The target is 3-aminobutyryl-CoA ammonia-lyase from Actinomycetes.

Target sequence: MTGGSGGAVSAGGGREEGAGDGRGSGGDPRLGLTVRHRRYVPYSHAHYAGNLVDGAYALALFGDVATEVCIRTDSDEGLFAGYADVRFRAPIRAGDVLEVVATVTRVGTRSRTLDLECRVVCRGRPDRGGSAAEVLDPPVVAVTAVGTVVVPGAASAPPGVGTAGPPPATSPPPPVWTPSATAPDPGPPAR

Starting minibinder sequence: SPEDEMDEYINESFDWLDELKRSGSPEAKRKFKKYAKKLDAAMDAMPGKFIRFILLQFYLYVLN

Folding the sequences together gives this model.
């Protein structure tokens, strides 16, 4: 039933096989990492005539898949910094089954750039009777974007060992900082 | 590149944020604000229509 398991989704990494050719030109094994989510759109989400769903819904789903990317790349949920080039290409309707895909296209020191795509893979067919539906093959691309996420504690930390990699001197120390000057009055707990 | 510049200001901002959390230094706070402002400008200069979110944790230390 759930064909098209992870191999197809990780096209960047899986197809190249050779086990991590993600370090070909860029050298970072996280390049090409692909995460996908599947989501059924409940009818309670319809906002407009024709059971159309607000375009912002896909952006929320992009946040969800980006969180899993950061967990996999950095053992940290990350912070979403923004979107570029958001395109609404086709409608999303209540009753759709969506596939939401994120692919890592750039790895900076603390930033990750993601290609984001939301596709409709199944759709209701109320014209054929109440619960009728069909598989869309090929899927219909509904929303695309480029996302930037930030992992505050990341450097080149090894995967799975936490985010406390010891970046050497990227923090310029204060010229006269003393550890006992005052207990800082920090905001909320980080992380 | 624009992405490289944005990454640089992200890193400077978080380096100074880490120092601010450790020390509470007024200099660290000023440096963090400086680079956070540069980051905002770099995001605004990204090609295309860049829709940014405020990094909530990021701004809690600047605005308070």
């Amino acid at each position: 039933m759930t064909g098209g398991s992870g191999g197809a989704v990780s096209a960047g990494g899986g197809r190249e096989e050779g086990a991590g050719d993600g370090r070909g030109s860029g050298g970072d094994p996280r390049l090409g990492l692909t995460v996908r989510h599947r989501r059924y759109v409940p009818y309670s989400h319809a906002h407009y005539a024709g059971n159309l769903v607000d375009g912002a819904y896909a952006l929320a789903l992009f946040g969800d898949v980006a969180t899993e990317v950061c967990i996999r790349t950095d053992s940290d949920e990350g912070l979403f910094a923004g979107y570029a080039d958001v395109r609404f290409r086709a409608p999303i309707r209540a009753g759709d089954v969506l596939e939401v895909v994120a692919t890592v296209t750039r790895v900076g020191t603390r930033s990750r750039t993601l290609d984001l795509e939301c596709r409709v893979v199944c759709r209701g067919r109320p014209d054929r009777g109440g619960s009728a539906a069909e598989v869309l093959d090929p899927p219909v691309v509904a929303v695309t974007a480029v996302g930037t996420v930030v992992v505050p504690g990341a450097a080149s930390a090894p995967p799975g060992v936490g985010t406390a990699g010891p970046p050497p001197a990227t923090s310029p120390p204060p010229p006269v900082w003393t550890p006992s000057a005052t207990a800082p009055d920090p905001g909320p707990p980080a992380r | 590149s624009p992405e490289d510049e944005m990454d640089e200001y992200i890193n400077e901002s978080f380096d100074w944020l880490d120092e601010l959390k450790r020390s509470g230094s007024p200099e660290a706070k000023r440096k963090f604000k400086k680079y956070a402002k540069k980051l905002d400008a770099a995001m605004d200069a990204m090609p295309g229509k860049f829709i940014r979110f405020i990094l909530l944790q990021f701004y809690l230390y600047v605005l308070n």

Every structure and binding outcome here came from prediction, and none was measured.

## Step 1

The binder received Asp18→Trp + Glu19→Ile + Lys21→Arg in helix 1 and Phe50→Trp in a loop. The starting design could not be placed reliably on the target, so the old residues had no known partners. Predicted affinity was essentially unaltered. The variant's placement was also uncertain, and the starting design remained the parent, the best so far.

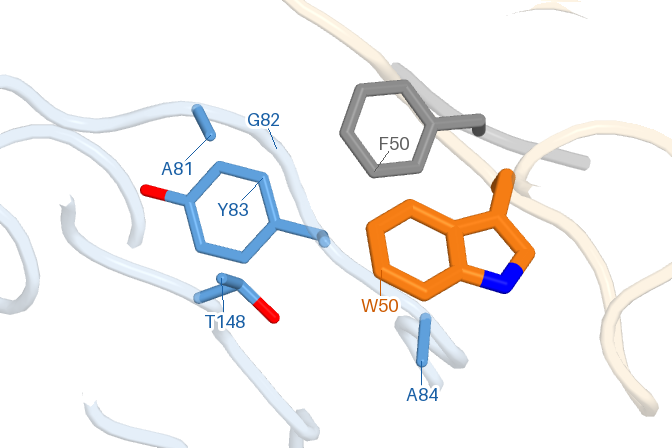
Phe50→Trp near target Ala81, Gly82, Tyr83, Ala84 and Thr148, with the old side chain gray, the new one orange and target residues blue. The close-ups each come from a single predicted structure, whose polar contacts are dashed; the discussion ignores those that don't recur across predictions.

## Step 2

Next came Glu3→Asp + Asn11→Lys + Ser23→Val in helix 1 and Gln57→Asn in helix 3, again with no trustworthy contacts beforehand. Binding probably deteriorated, and the variant was dropped. Neither model was firm enough to explain why.

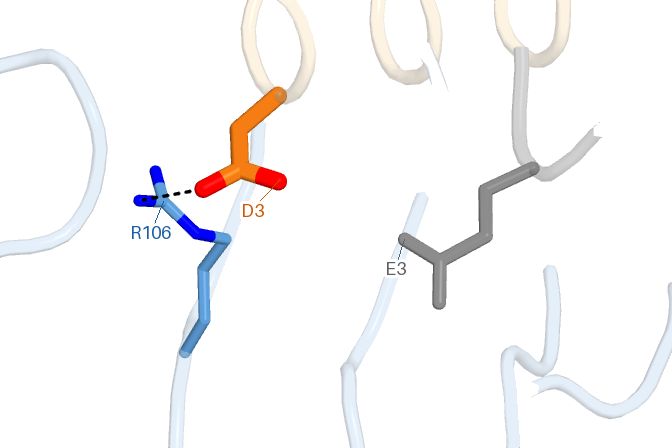
Glu3→Asp near target Arg106, with the parent overlaid on the variant's pose.

## Step 3

Leu60→Tyr + Tyr61→Phe modified two helix 3 residues whose partners were unknown. Computed affinity held roughly steady. Rearranging these aromatic and aliphatic groups produced no dependable pose, and the parent stayed.

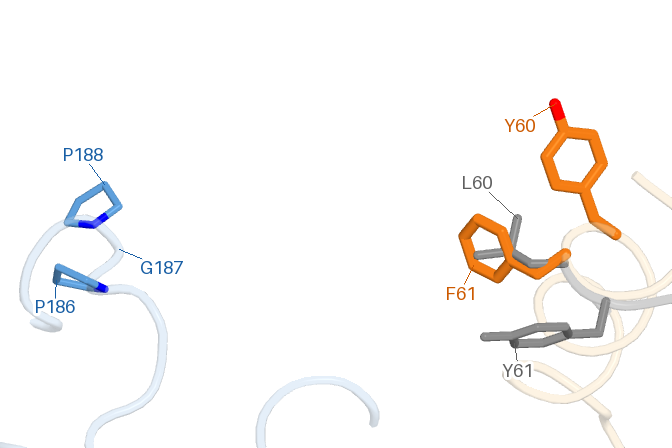
Leu60→Tyr and Tyr61→Phe near target Pro186, Gly187 and Pro188.

## Step 4

Asn11→Thr + Phe53→Val altered helix 1 and the loop of the still unplaced binder. Predicted affinity improved, and this variant became the parent.

A defined interface appeared. Thr11 rested against target Thr109 and Arg110, while Val53 lay along the target strand from Phe80 to Tyr83, hydrogen-bonding backbone to backbone with Ala81. Valine favors extended backbones and may have helped this pairing, although Thr11's share could not be separated.

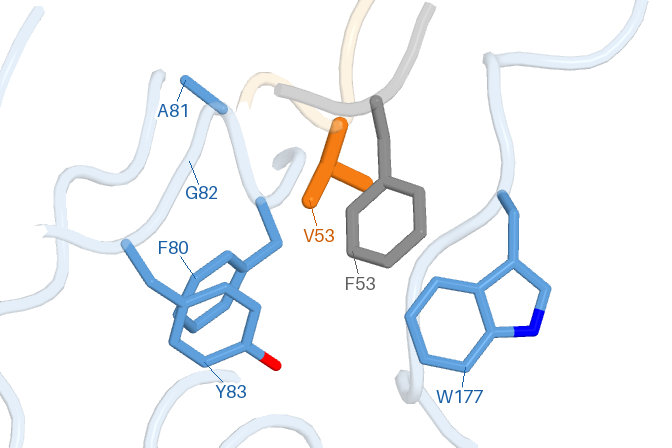
Phe53→Val near target Phe80, Ala81, Gly82, Tyr83 and Trp177, with the parent overlaid on the variant's pose.

## Step 5

The substitutions were Glu3→Tyr + Glu12→Leu + Ile54→Leu. Glu3 had formed a salt bridge with target Arg106, Glu12 had no steady partner, and Ile54 had packed against target Leu79 and Ala81, with a backbone hydrogen bond to the latter. Binding probably improved greatly, and all three were carried forward.

The pose shifted. Tyr3 lay against Arg106, and Leu54 kept its predecessor's contacts. Binder Leu12, Asp15 and Trp16 reached the target's tail, from Ala164 to Pro166. An aromatic face can suit arginine's flat guanidinium group, but no single substitution could be credited.

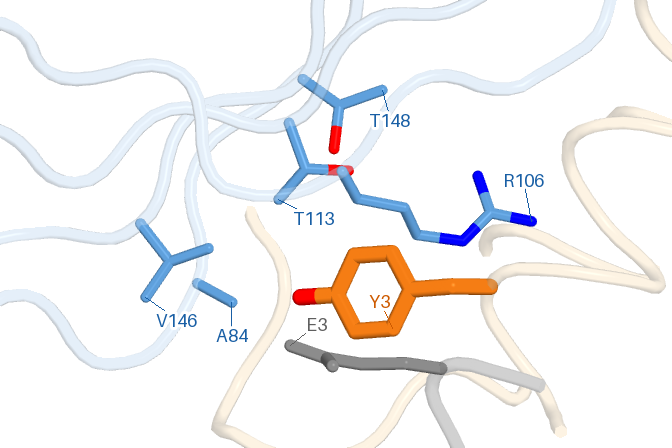
Glu3→Tyr near target Arg106, Thr113 and Val146.

## Step 6

Asp4→Asn + Asp7→Met + Leu12→Phe modified helix 1. Asp4 had paired with target Arg106, and Leu12 had touched Ala164. Asp7 had hydrogen-bonded to the backbone of target Thr109, Arg110 and Ser111, and to the serine's side chain. Computed affinity fell sharply, and the parent was retained.

The binder no longer had a reliable pose. Methionine cannot replace a carboxylate that accepts several hydrogen bonds from a loop, making Asp7 the leading suspect.

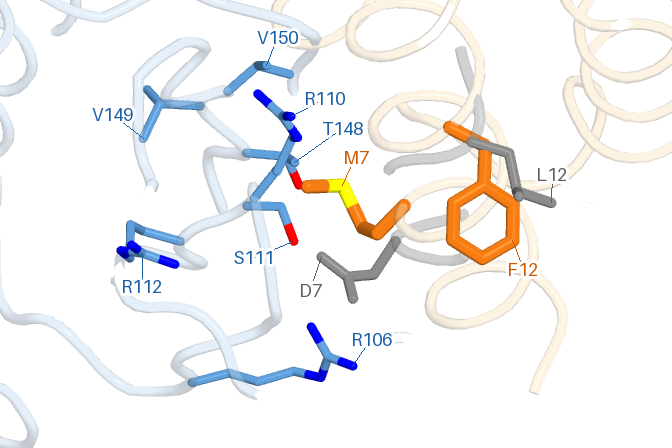
Asp7→Met and Leu12→Phe near target Arg110, Ser111 and Val150, with the variant overlaid on the parent's pose.

## Step 7

Met46→Phe + Lys49→Gly + Arg52→Lys all fell in the binder's loop. Met46 had no stable contact, Lys49 had grazed target Tyr83, and Arg52 had grazed Ala81 and Gly82. Predicted affinity improved, giving a new parent.

Phe46 packed against target Ala84, while Gly49 and Lys52 remained marginal. As the pose moved, binder Tyr3 gained target Val146, and binder Phe50 gained Ala81 and Thr148. The added nonpolar packing may have outweighed a lost backbone hydrogen bond between binder Gly48 and target Asp85.

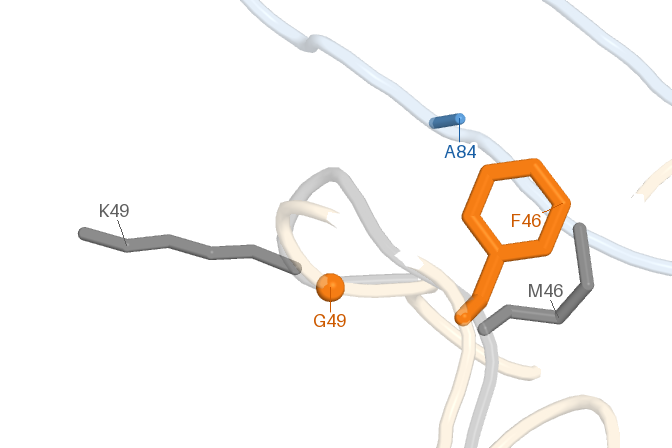
Lys49→Gly and Met46→Phe near target Ala84.

## Step 8

Asp4→Leu + Phe14→Leu + Val53→Leu replaced three interface residues. Asp4 had paired with target Arg106, Phe14 had covered Leu79, Arg110, Val150 and Pro152, and Val53 had lined the strand at Phe80 to Tyr83. Binding probably deteriorated, so the leucines were discarded.

Each lost something. Leu4 could form no salt bridge, Leu14 fell short of target Leu79, and Leu53 stopped packing against Ala81, though its backbone bond survived. Shape likely mattered here as well as hydrophobicity.

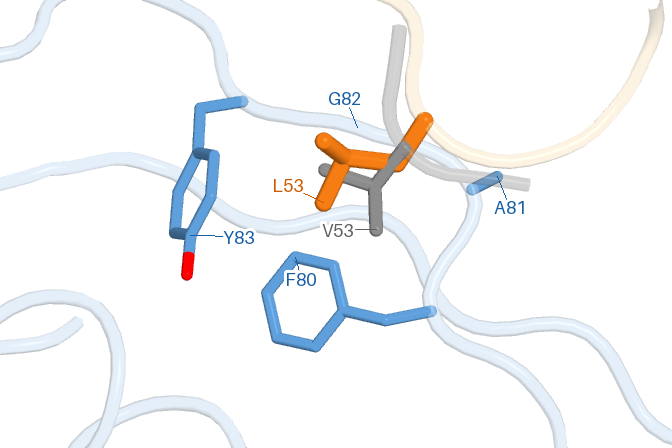
Val53→Leu near target Phe80, Ala81, Gly82 and Tyr83.

## Step 9

The binder was modified through Arg22→Asn + Phe50→His + Ile51→Leu. Arg22 had no steady partner. Phe50 had covered target Ala81 to Tyr83 and Thr148, while Ile51 had touched Val86 and bonded to Tyr83's backbone. Computed affinity dropped steeply, and the parent stayed.

His50 reached target Ala84 but lost Ala81 and Thr148. Leu51 kept the backbone bond but packed against Tyr83 instead of Val86, and Asn22 only brushed the target's tail. A smaller, more polar ring probably covered this largely nonpolar patch less well.

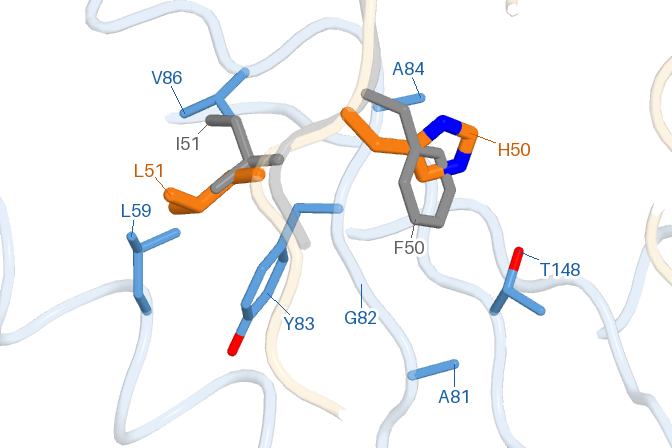
Phe50→His and Ile51→Leu near target Ala81, Tyr83, Ala84, Val86 and Thr148.

## Step 10

This step made Tyr3→Leu + Met6→Leu in helix 1 and Met43→Trp in helix 2. Tyr3 had spanned target Arg106, Thr113 and Val146, while Met6 and Met43 had lightly touched Thr148 and Ala81, respectively. Predicted affinity was severely compromised, and none was kept.

In a shifted pose, Leu3 missed Val146, Leu6 lost contact, and Trp43 pressed against Ala81. The leucines may have lacked reach, or the bulky tryptophan may have displaced the binder.

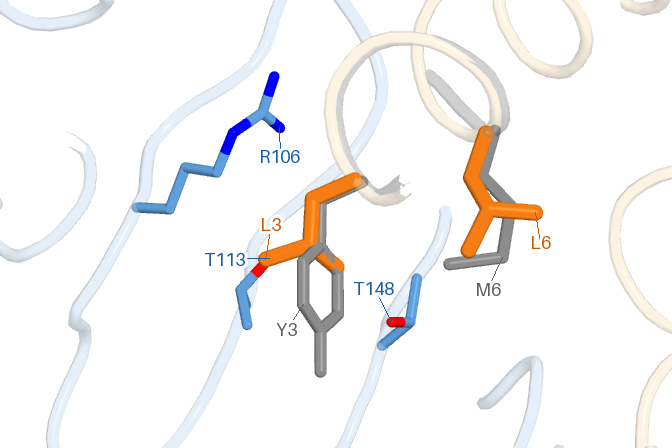
Tyr3→Leu and Met6→Leu near target Arg106, Thr113 and Thr148, with the parent overlaid on the variant's pose.

## Step 11

Glu8→Lys + Phe58→Glu changed residues in helices 1 and 3 that had no steady contact with the target. Binding probably persisted about unchanged, and the parent was retained. The pose shifted, but neither new side chain engaged the target, consistent with tolerant positions outside the interface.

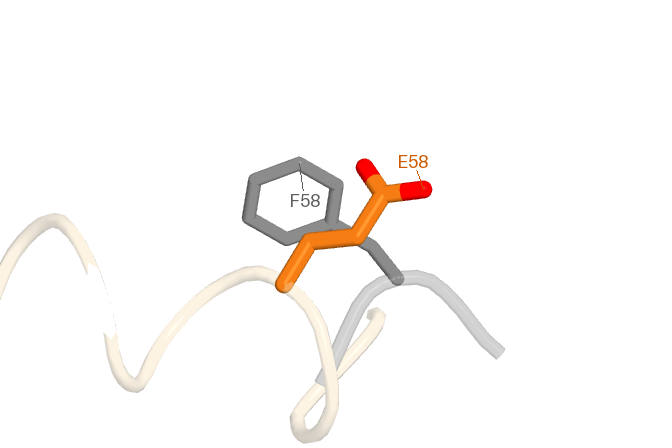
Phe58→Glu, with no target residue close enough to be drawn.

## Step 12

Thr11→Gln + Trp16→Met altered helix 1, together with Lys31→His + Tyr35→Leu in helix 2. Only Thr11 had steady partners in this parent, target Thr109 and Arg110. Computed affinity fell a long way, and the variant was set aside.

No reliable pose remained. Glutamine may have fitted that target loop less well than compact threonine, or replacing two aromatics may have disturbed the binder's own fold.

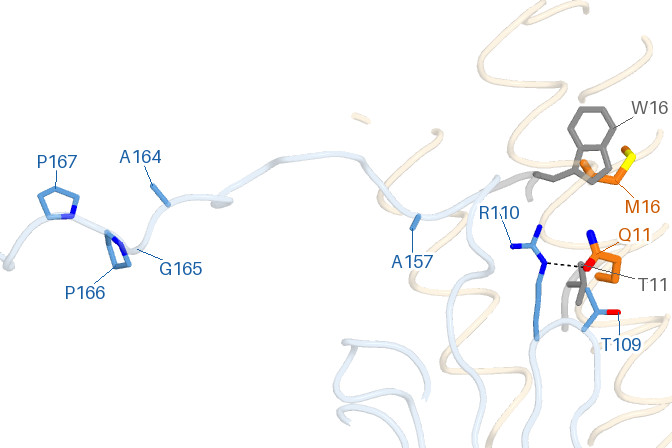
Thr11→Gln and Trp16→Met near target Thr109, Arg110 and Ala164 to Pro167.

## Step 13

Glu8→Lys + Leu55→Asn + Phe58→Glu + Tyr61→Glu replaced four residues lacking stable target contacts. Predicted affinity improved, and the variant became the parent.

The pose moved, yet none of the four engaged the target, so their contacts did not explain the gain. Since Lys8 and Glu58 together had been neutral in step 11, the difference lay in adding Asn55 and Glu61. Removing hydrophobic groups outside the interface may have favored a better binder conformation.

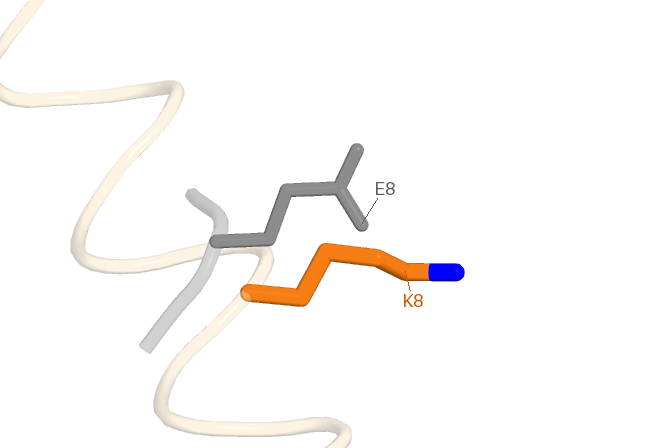
Glu8→Lys, with no target residue near enough to appear.

## Step 14

The substitutions were Asp7→Gln + Ile10→Trp + Phe14→Asp + Leu54→Trp. Asp7 had hydrogen-bonded to the target loop at Thr109 to Ser111, and Ile10 had packed against Arg110 and Val150. Phe14 had covered those two residues plus Leu79 and Pro152, and Leu54 had rested on Leu79 and Ala81. Binding probably deteriorated drastically, and the parent stayed.

The binder could no longer be placed with confidence. Losing the loop-binding carboxylate, putting a charge on a nonpolar patch and crowding in two tryptophans were all plausible causes.

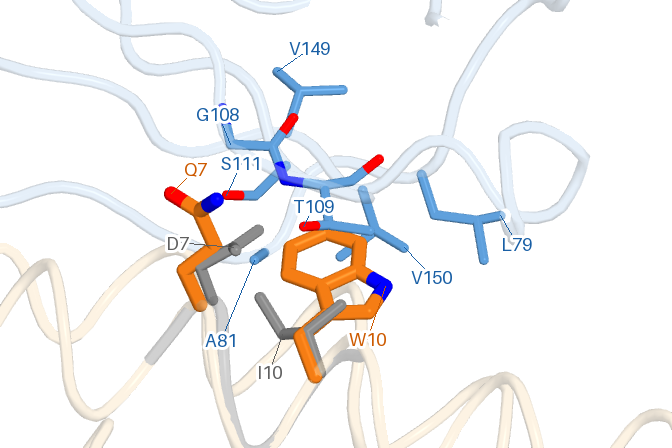
Asp7→Gln and Ile10→Trp near target Leu79, Thr109, Ser111 and Val150, with the variant overlaid on the parent's pose.

## Step 15

Asp15→Glu + Leu54→Ile made two conservative changes. Asp15 had formed a salt bridge with target Arg110, and Leu54 had touched Leu79 and Ala81 while bonding to Ala81's backbone. Computed affinity fell, and neither was kept.

Glu15 only grazed Arg110. Ile54 preserved the old contacts, but the pose shifted and binder Phe50 lost target Ala84. The longer acid may have been poorly placed for ion pairing, or isoleucine's branching may have nudged the loop.

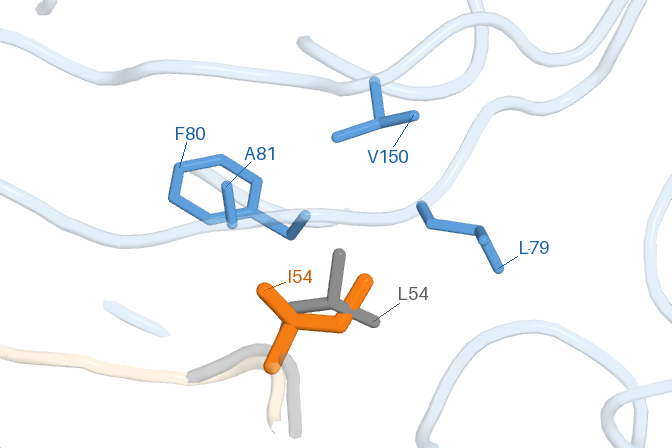
Leu54→Ile near target Leu79, Phe80, Ala81 and Val150, with the parent overlaid on the variant's pose.

## What the predictions favored

The best design came from step 13 and carried the substitutions of steps 4, 5, 7 and 13. It had a confident modelled interface and far better predicted binding than the start.

Final sequence: SPYDEMDKYITLSFDWLDELKRSGSPEAKRKFKKYAKKLDAAMDAFPGGFIKVLNLQEYLEVLN

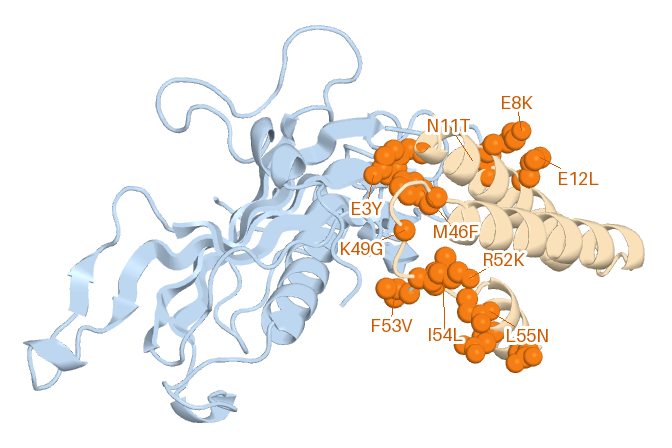
The final complex, with the target pale blue, the binder pale orange and side chains differing from the start as orange spheres.

Two binder segments carried most of the interface, although grouped substitutions left individual contributions uncertain. In helix 1, the predictions favored aspartate at 7 to hydrogen-bond with the target loop, compact Thr11 beside it, and Asp15 and Asp18 paired with target Arg110. They also favored aromatic Tyr3 over target Arg106, Thr113 and Val146, Met6 against Thr148, and hydrophobic Ile10 and Phe14 around Val150.

In the binder's loop, they favored Ile51, Val53 and Leu54 making backbone hydrogen bonds to target Tyr83 and Ala81, with Phe46 and Phe50 covering the neighboring surface. Binder Tyr59 added packing against target Leu79, while positions 55, 58 and 61 accepted polar residues.

The changes to avoid, judging from the variants predicted to bind worse, were removing the carboxylate at 7, shrinking the aromatics at 3, 14 or 50, enlarging the residues at 10, 11 or 15, and altering the size or branching of those at 51, 53 and 54.